Interviewer: A phenylalanine near the target's tail touches several binder side chains at once. It belongs to an 8-oxo-dGTP diphosphatase from Thermoplasmata.

The target sequence is: MIVTAAIIFKGEKILIAKRRHQWEFPGGRLEKGETMEECIVREIKEELNIDIAIIKKFMVVRNEEIELHVFIARYLEGEIKLNFHQDAKWIGLEELNEHEFLPLDRKIVERLLKSKQLSQGFNNKAD

The starting minibinder is: SAREEVERRFDRLERYIRRNAPDGESRRQALQLLEEFRQEVRSMPDVDLAEAKLLFFFLFAEIQEIFGYIQ

Predicted complex (target, then binder):
């Protein structure tokens, strides 16, 4: 089953949304006759009432049932409405560890956090 | 300006790739990704420094995966 997710950014913050008791990067199941980009834009509008621009594909994570395709997207406009999720937050990367994510989304978080750790060495080099 | 800072960050990342790629294939892949992302950011209206820093972070994450340091 092909599922899409978006890391939606606004300034330095990214959007996370809560399902039941766990957080996710919002998205949804790919439907016949649409591209993954079309799916993300449709699902985000339906679920959260915001408009976004897709920047690029970022990663794919898998389990036995789901192939989750993750995209980077820019927030354009709109006020968040919780048409599906129980909560939604704009957070900084440093706040990711403060939230419990769904199992596949946790893999996204782990990659982001590892990359953040590695980037400290890069950022500390003299120009 | 924000645009000038973005370009400086991309140039710094290019130097990082050339110095640190573990092999020629990884270097080619990372440089191609950097150029594609640079063009995407250039096409974005009104990019500010906060967004630029986050976009740079996402690019850095992909480069680390290409180098085999994460995932």
């Amino acid at each position: 089953m092909i599922v899409t997710a978006a890391i939606i950014f606004k300034g330095e913050k990214i959007l996370i949304a809560k399902r039941r008791h766990q957080w996710e990067f919002p998205g949804g199941r790919l439907e016949k006759g649409e591209t993954m980009e079309e799916c993300i834009v449709r699902e985000i509008k339906e679920e959260l009432n915001i408009d976004i621009a897709i920047i690029k594909k970022f990663m794919v994570v898998r389990n036995e049932e789901i192939e989750l395709h993750v995209f980077i997207a820019r927030y354009l406009e709109g006020e968040i409405k919780l048409n599906f999720h129980q909560d939604a937050k704009w957070i900084g990367l440093e706040e990711l560890n403060e939230h419990e994510f769904l199992p596949l989304d946790r893999k996204i978080v782990e990659r982001l956090l590892k990359s953040k750790q590695l980037s400290q060495g890069f950022n500390n080099k003299a120009d | 300006s924000a645009r000038e800072e973005v370009e400086r960050r991309f140039d710094r990342l290019e130097r990082y790739i050339r110095r640190n790629a573990p092999d020629g294939e990884s270097r080619r892949q990372a440089l191609q990704l950097l150029e594609e992302f640079r063009q995407e950011v250039r096409s974005m209206p009104d990019v500010d420094l906060a967004e630029a820093k986050l976009l740079f972070f996402f690019l850095f994450a992909e480069i680390q995966e290409i180098f085999g340091y994460i995932q």

How do they meet?

Designer: The binder's first and third helices gather around that residue, target Phe122. The third also crosses a hydrophobic patch bordered by charges. Every structure and binding change here is a model's prediction rather than an observation.

Interviewer: The first trial is R12T, A50V and E51Q. Binder Arg12 contacts target Phe122, Ala50 meets target Gly11 and Glu12, and Glu51 salt-bridges target Arg74. What happens?

Designer: It greatly underperforms in silico. Thr12 still touches target Phe122, but Val50 has no stable partner and Gln51 only grazes target Arg74. Losing that charge pair may contribute.

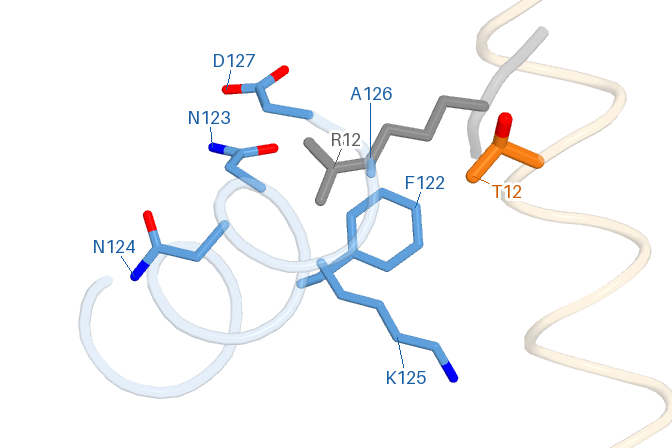
R12T near target Phe122, with the old side chain gray, the new orange and target residues blue. Each close-up shows one of several predicted models, with close polar atoms joined by dashes; only those that persist from model to model count as bonds in the text.

Interviewer: From the start again, R12E, A50G and K53R? Binder Lys53, in the third helix, pairs with target Glu12.

Designer: This is predicted to bind more tightly and becomes the current lead. Arg53 keeps the salt bridge and adds packing, perhaps through its broad guanidinium group. Binder Glu12 and Gly50 hardly reach the target. No single change can claim the gain.

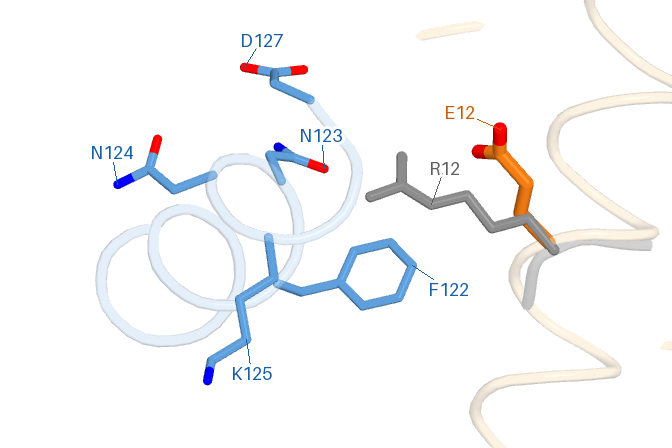
R12E near target Phe122 and Lys125.

Interviewer: What about P45M, L55I and I70Y? Binder Pro45's backbone bonds to target Arg74, Leu55 rests on target Phe9, and Ile70 on target Arg111 and Lys114.

Designer: It is inferior to the current lead by the score. Tyr70 adds a hydrogen bond to target Ser115's backbone, but binder Glu62 and Glu65 lose their salt bridges, possibly outweighing it.

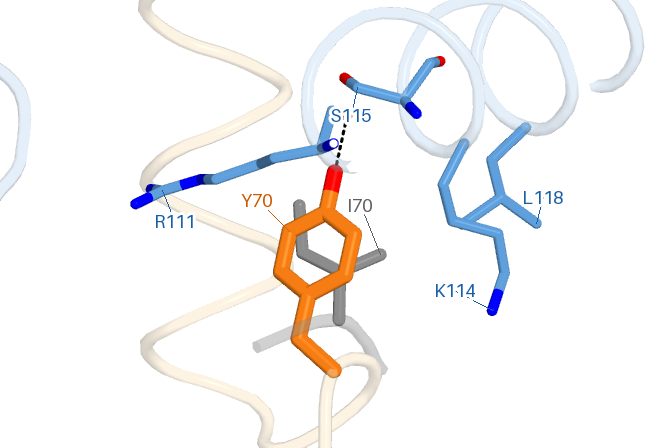
I70Y beside target Arg111, Lys114 and Ser115.

Interviewer: And L33S, P45S and L54Y? Binder Leu33 brushes target Lys56, Pro45 holds target Arg74, and Leu54 sits against target Phe9, Glu12 and Leu93.

Designer: Predicted binding is far weaker. Tyr54 gains contacts, but binder residues 45 and 46 lose their backbone bonds to target Arg74. The larger ring or more flexible serine may displace that loop.

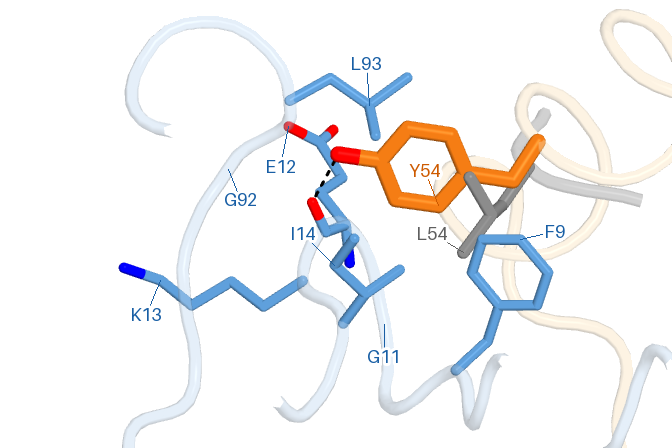
L54Y among target Phe9, Glu12 and Leu93.

Interviewer: Take L55R, F60Y and Q64N, along the third helix. Binder Leu55 covers target Phe9, while Phe60 and Gln64 share target Leu118.

Designer: It is far inferior by the score. The binder shifts, Arg55 moves to target Ile55, and Tyr60 leaves target Leu118, though Asn64 bonds to its backbone. Charge probably suits the Phe9 patch poorly.

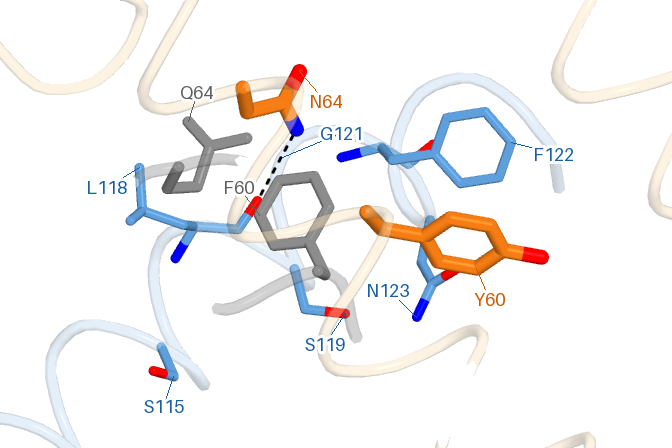
F60Y and Q64N near target Leu118 and Phe122.

Interviewer: How about E40Q, E51A and E65R? Binder Glu40 skims target Ile55, while Glu51 and Glu65 pair with target Arg74 and Arg111 respectively.

Designer: In silico, it underperforms badly. Gln40 gains a hydrogen bond, but Ala51 cannot form a salt bridge, and Arg65 puts positive charge beside target Arg111. Both plausibly hurt.

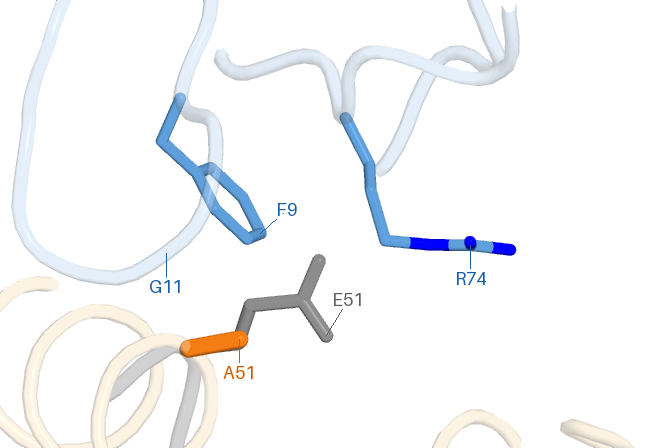
E51A near target Phe9, Gly11 and Arg74.

Interviewer: Y16R, E51R and E65H change those arginine-paired glutamates, plus binder Tyr16, which lies on target Phe122. The outcome?

Designer: Much weaker predicted binding, with no reliable placement to read contacts from. I suspect that removing both acids, and facing target Arg74 with another arginine, spoils the charge match.

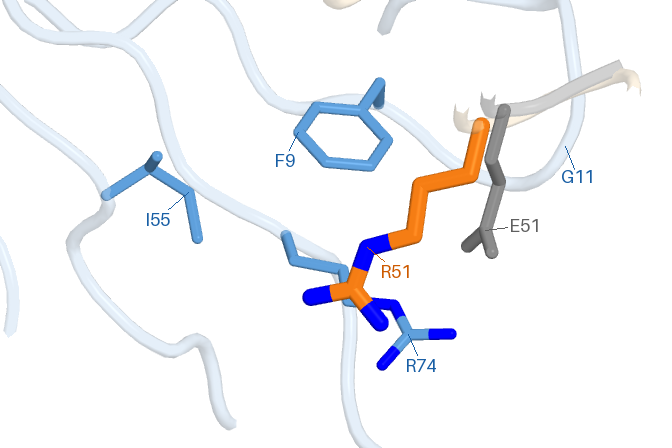
E51R overlaid on the earlier pose, near target Arg74.

Interviewer: Now Y16R with F58D and E62S. Binder Phe58 nestles among target Ile7, Phe58, Ile72 and Leu112, and binder Glu62 pairs with target Lys56.

Designer: By the score it is greatly inferior, and its position on the target is uncertain. Burying aspartate among hydrophobic side chains should be costly, though Y16R could also contribute.

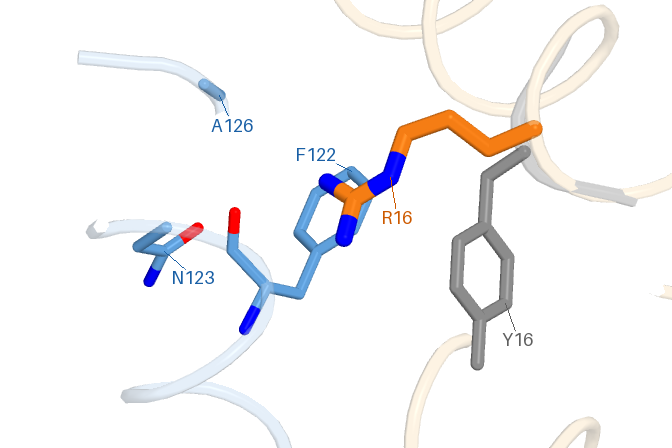
Y16R overlaid on the earlier pose, near target Phe122.

Interviewer: What of G50D, E62M and I70L? Binder Gly50 grazes target Glu12, Glu62 touches target Lys56 and Phe58, and Ile70 meets target Arg111 and Lys114.

Designer: It roughly ties in silico, so the current lead stays. Met62 keeps contact with target Phe58 and Leu70 reaches target Leu118, while Asp50 approaches the like-charged target Glu12. Gains and losses may cancel.

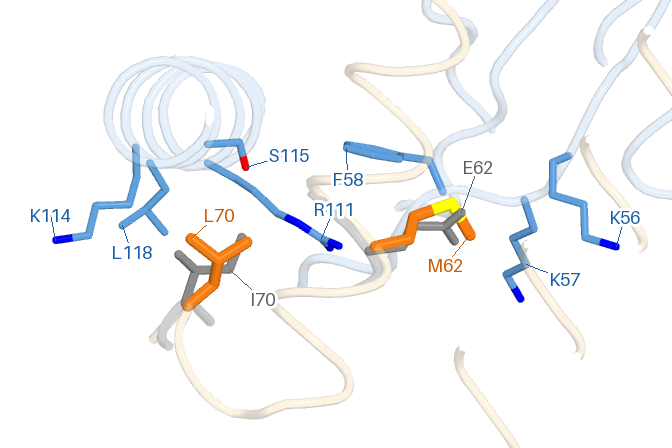
I70L and E62M near target Phe58, Arg111 and Leu118.

Interviewer: Consider F37W, G50H and I70Y. Binder Phe37, in the second helix, leans on target Lys56; Gly50 and Ile70 sit as before.

Designer: The variant is predicted to bind more weakly. Trp37 reaches target Ile72 and His50 hydrogen-bonds to target Glu12, yet binder Glu62 loses its salt bridge. The contacts leave the cause unclear.

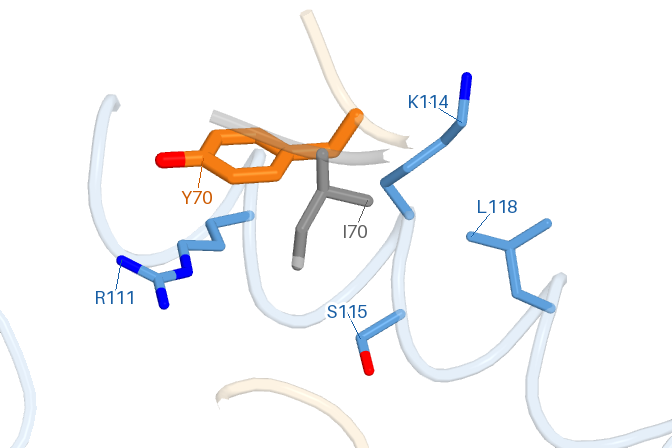
I70Y beside target Arg111 and Lys114.

Interviewer: Then Y16W, G50R and L55I, where the old residues border target Phe122, Glu12 and Phe9 respectively?

Designer: That underperforms the current lead in silico. Those contacts persist, but Arg50 forms no salt bridge, and the binder's loop loses contacts with target Phe9 and Arg74. Extra bulk or altered branching may disturb the fit.

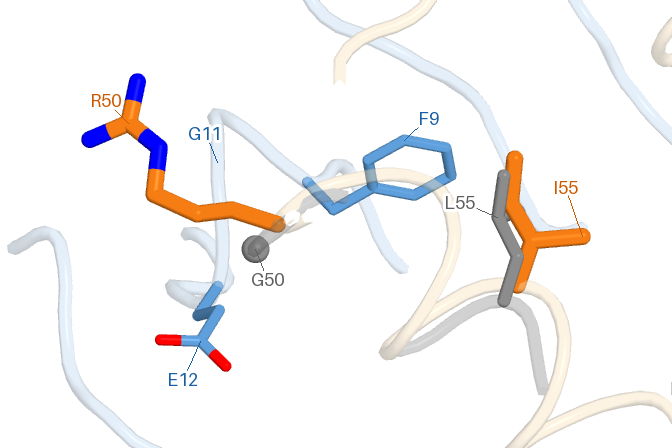
G50R and L55I near target Phe9, Gly11 and Glu12.

Interviewer: How do F56I, F58Y and Y69L fare? Binder Phe56 touches target Phe122, Phe58 occupies the hydrophobic patch, and Tyr69 skims target Lys114 and Leu118.

Designer: They are predicted to bind far more weakly. Ile56 scarcely reaches target Phe122. Tyr58 keeps the same neighbours, but may bury its hydroxyl without a hydrogen-bond partner.

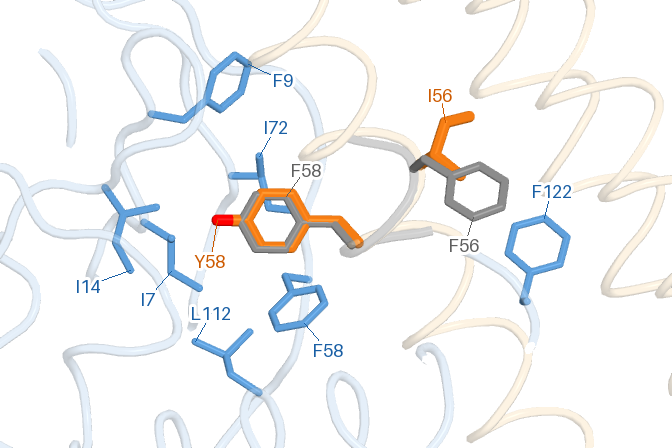
F58Y and F56I with target Ile7, Phe58, Leu112 and Phe122.

Interviewer: And E40D, F56M and E62T? Binder Glu40 brushes target Ile55, Phe56 meets target Phe122, and Glu62 pairs with target Lys56.

Designer: This outperforms the current lead in silico and replaces it. Binder Asp40 and Glu36 now salt-bridge target Lys56, which may compensate for Thr62's lack of charge. Met56 has no lasting target contact, so a ring there seems dispensable.

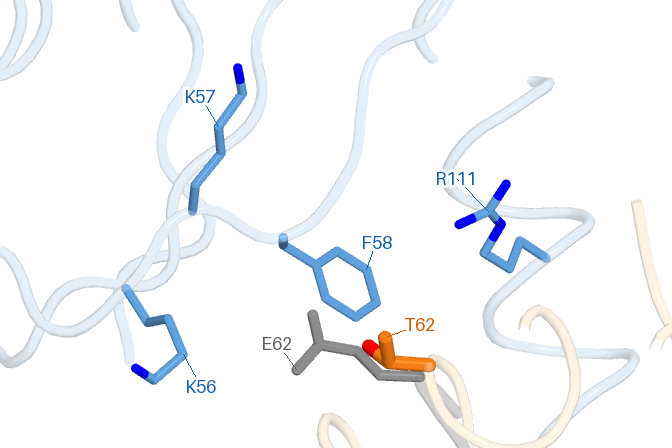
E62T near target Lys56 and Phe58.

Interviewer: Next come R9F, M44K and E65L. Binder Arg9 grazes the target's tail, Met44 rests on target Phe9 and Arg74, and Glu65 pairs with target Arg111.

Designer: The result is inferior by the score. Binder Phe9 reaches target Phe122, but Leu65 gives up the salt bridge. Lys44 likely repels target Arg74, which loses its bonds to the binder's loop.

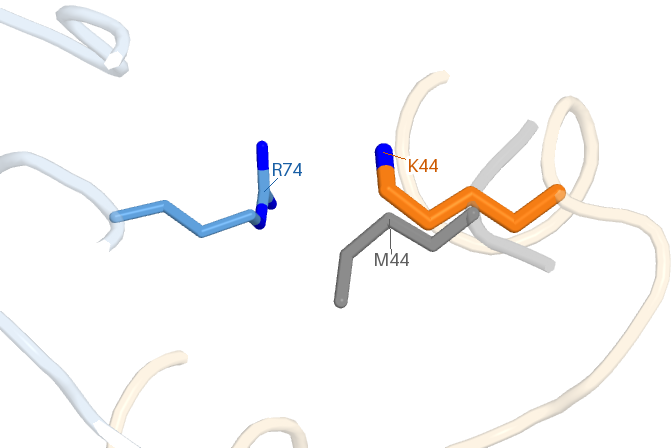
M44K near target Arg74, with the old binder overlaid on the new pose.

Interviewer: What about R9L, E36P and L55S? Binder Arg9 skims the target's tail, Glu36 pairs with target Lys56, and Leu55 covers target Phe9.

Designer: Predicted binding is much weaker, with no dependable pose. Proline could disrupt the second helix while removing a salt bridge, and serine offers little hydrophobic surface.

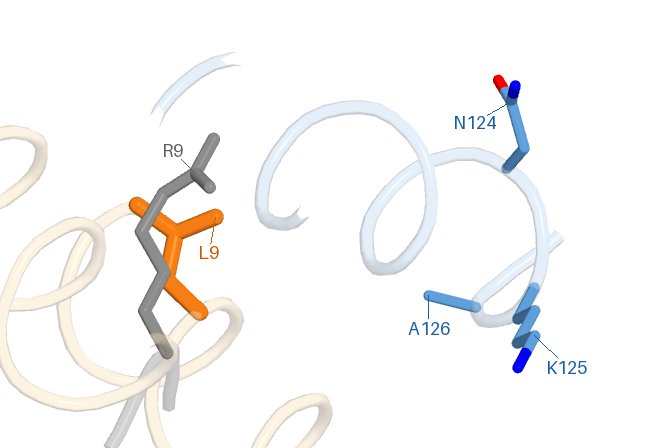
R9L near target Asn124, Lys125 and Ala126.

Interviewer: And D46N, T62M and Q64M? Binder Asp46's backbone bonds to target Arg74, Thr62 hardly touches target Phe58, and Gln64 lies on target Leu118.

Designer: It is superior by the score and becomes the current lead. Asn46 keeps the backbone bond, Met62 settles against target Phe58, and Met64 against target Leu118. Flexible, nonpolar methionines plausibly suit both surfaces, though neither is tested alone.

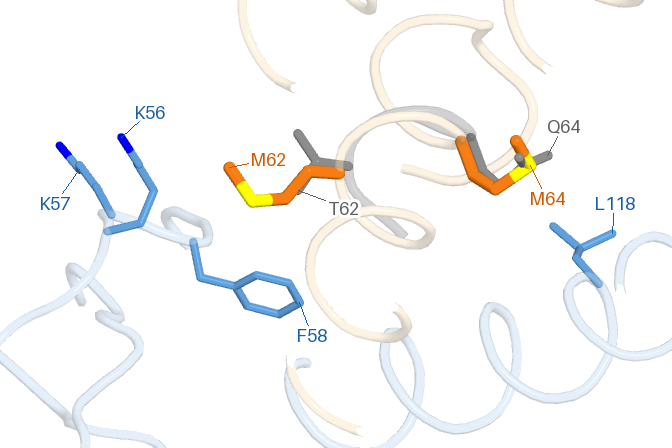
T62M and Q64M beside target Phe58 and Leu118.

Interviewer: Which design is best overall?

Designer: That one, predicted to bind far more tightly than the start. It carries R12E, E40D, D46N, A50G, K53R, F56M, E62M and Q64M.

Its sequence is: SAREEVERRFDELERYIRRNAPDGESRRQALQLLEEFRQDVRSMPNVDLGEARLLMFFLFAMIMEIFGYIQ

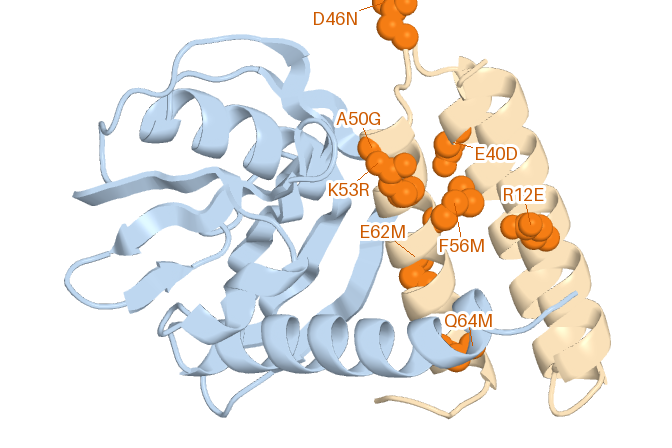
The final complex, target pale blue and binder pale orange, with changed side chains as orange spheres.

Interviewer: What does this target want from a binder?

Designer: The predictions favor a hydrophobic third helix, with binder Leu54 and Leu55 on target Phe9, Phe57 against target Leu93 and Leu112, Phe58 in the central patch, and methionines at 62 and 64. Binder Leu13, Tyr16 and Phe60 surround target Phe122.

Around that, they favor complementary charges: binder Glu51 for target Arg74, Glu65 for target Arg111, Arg53 for target Glu12, and acids at 36 and 40 for target Lys56. The binder's backbone at 45 and 46 should stay within reach of target Arg74.

Since changes come in groups, the cautions are inferences: avoid polar groups at binder positions 55 and 58, positive charges facing the target's arginines, bulk at 50, and proline within a helix.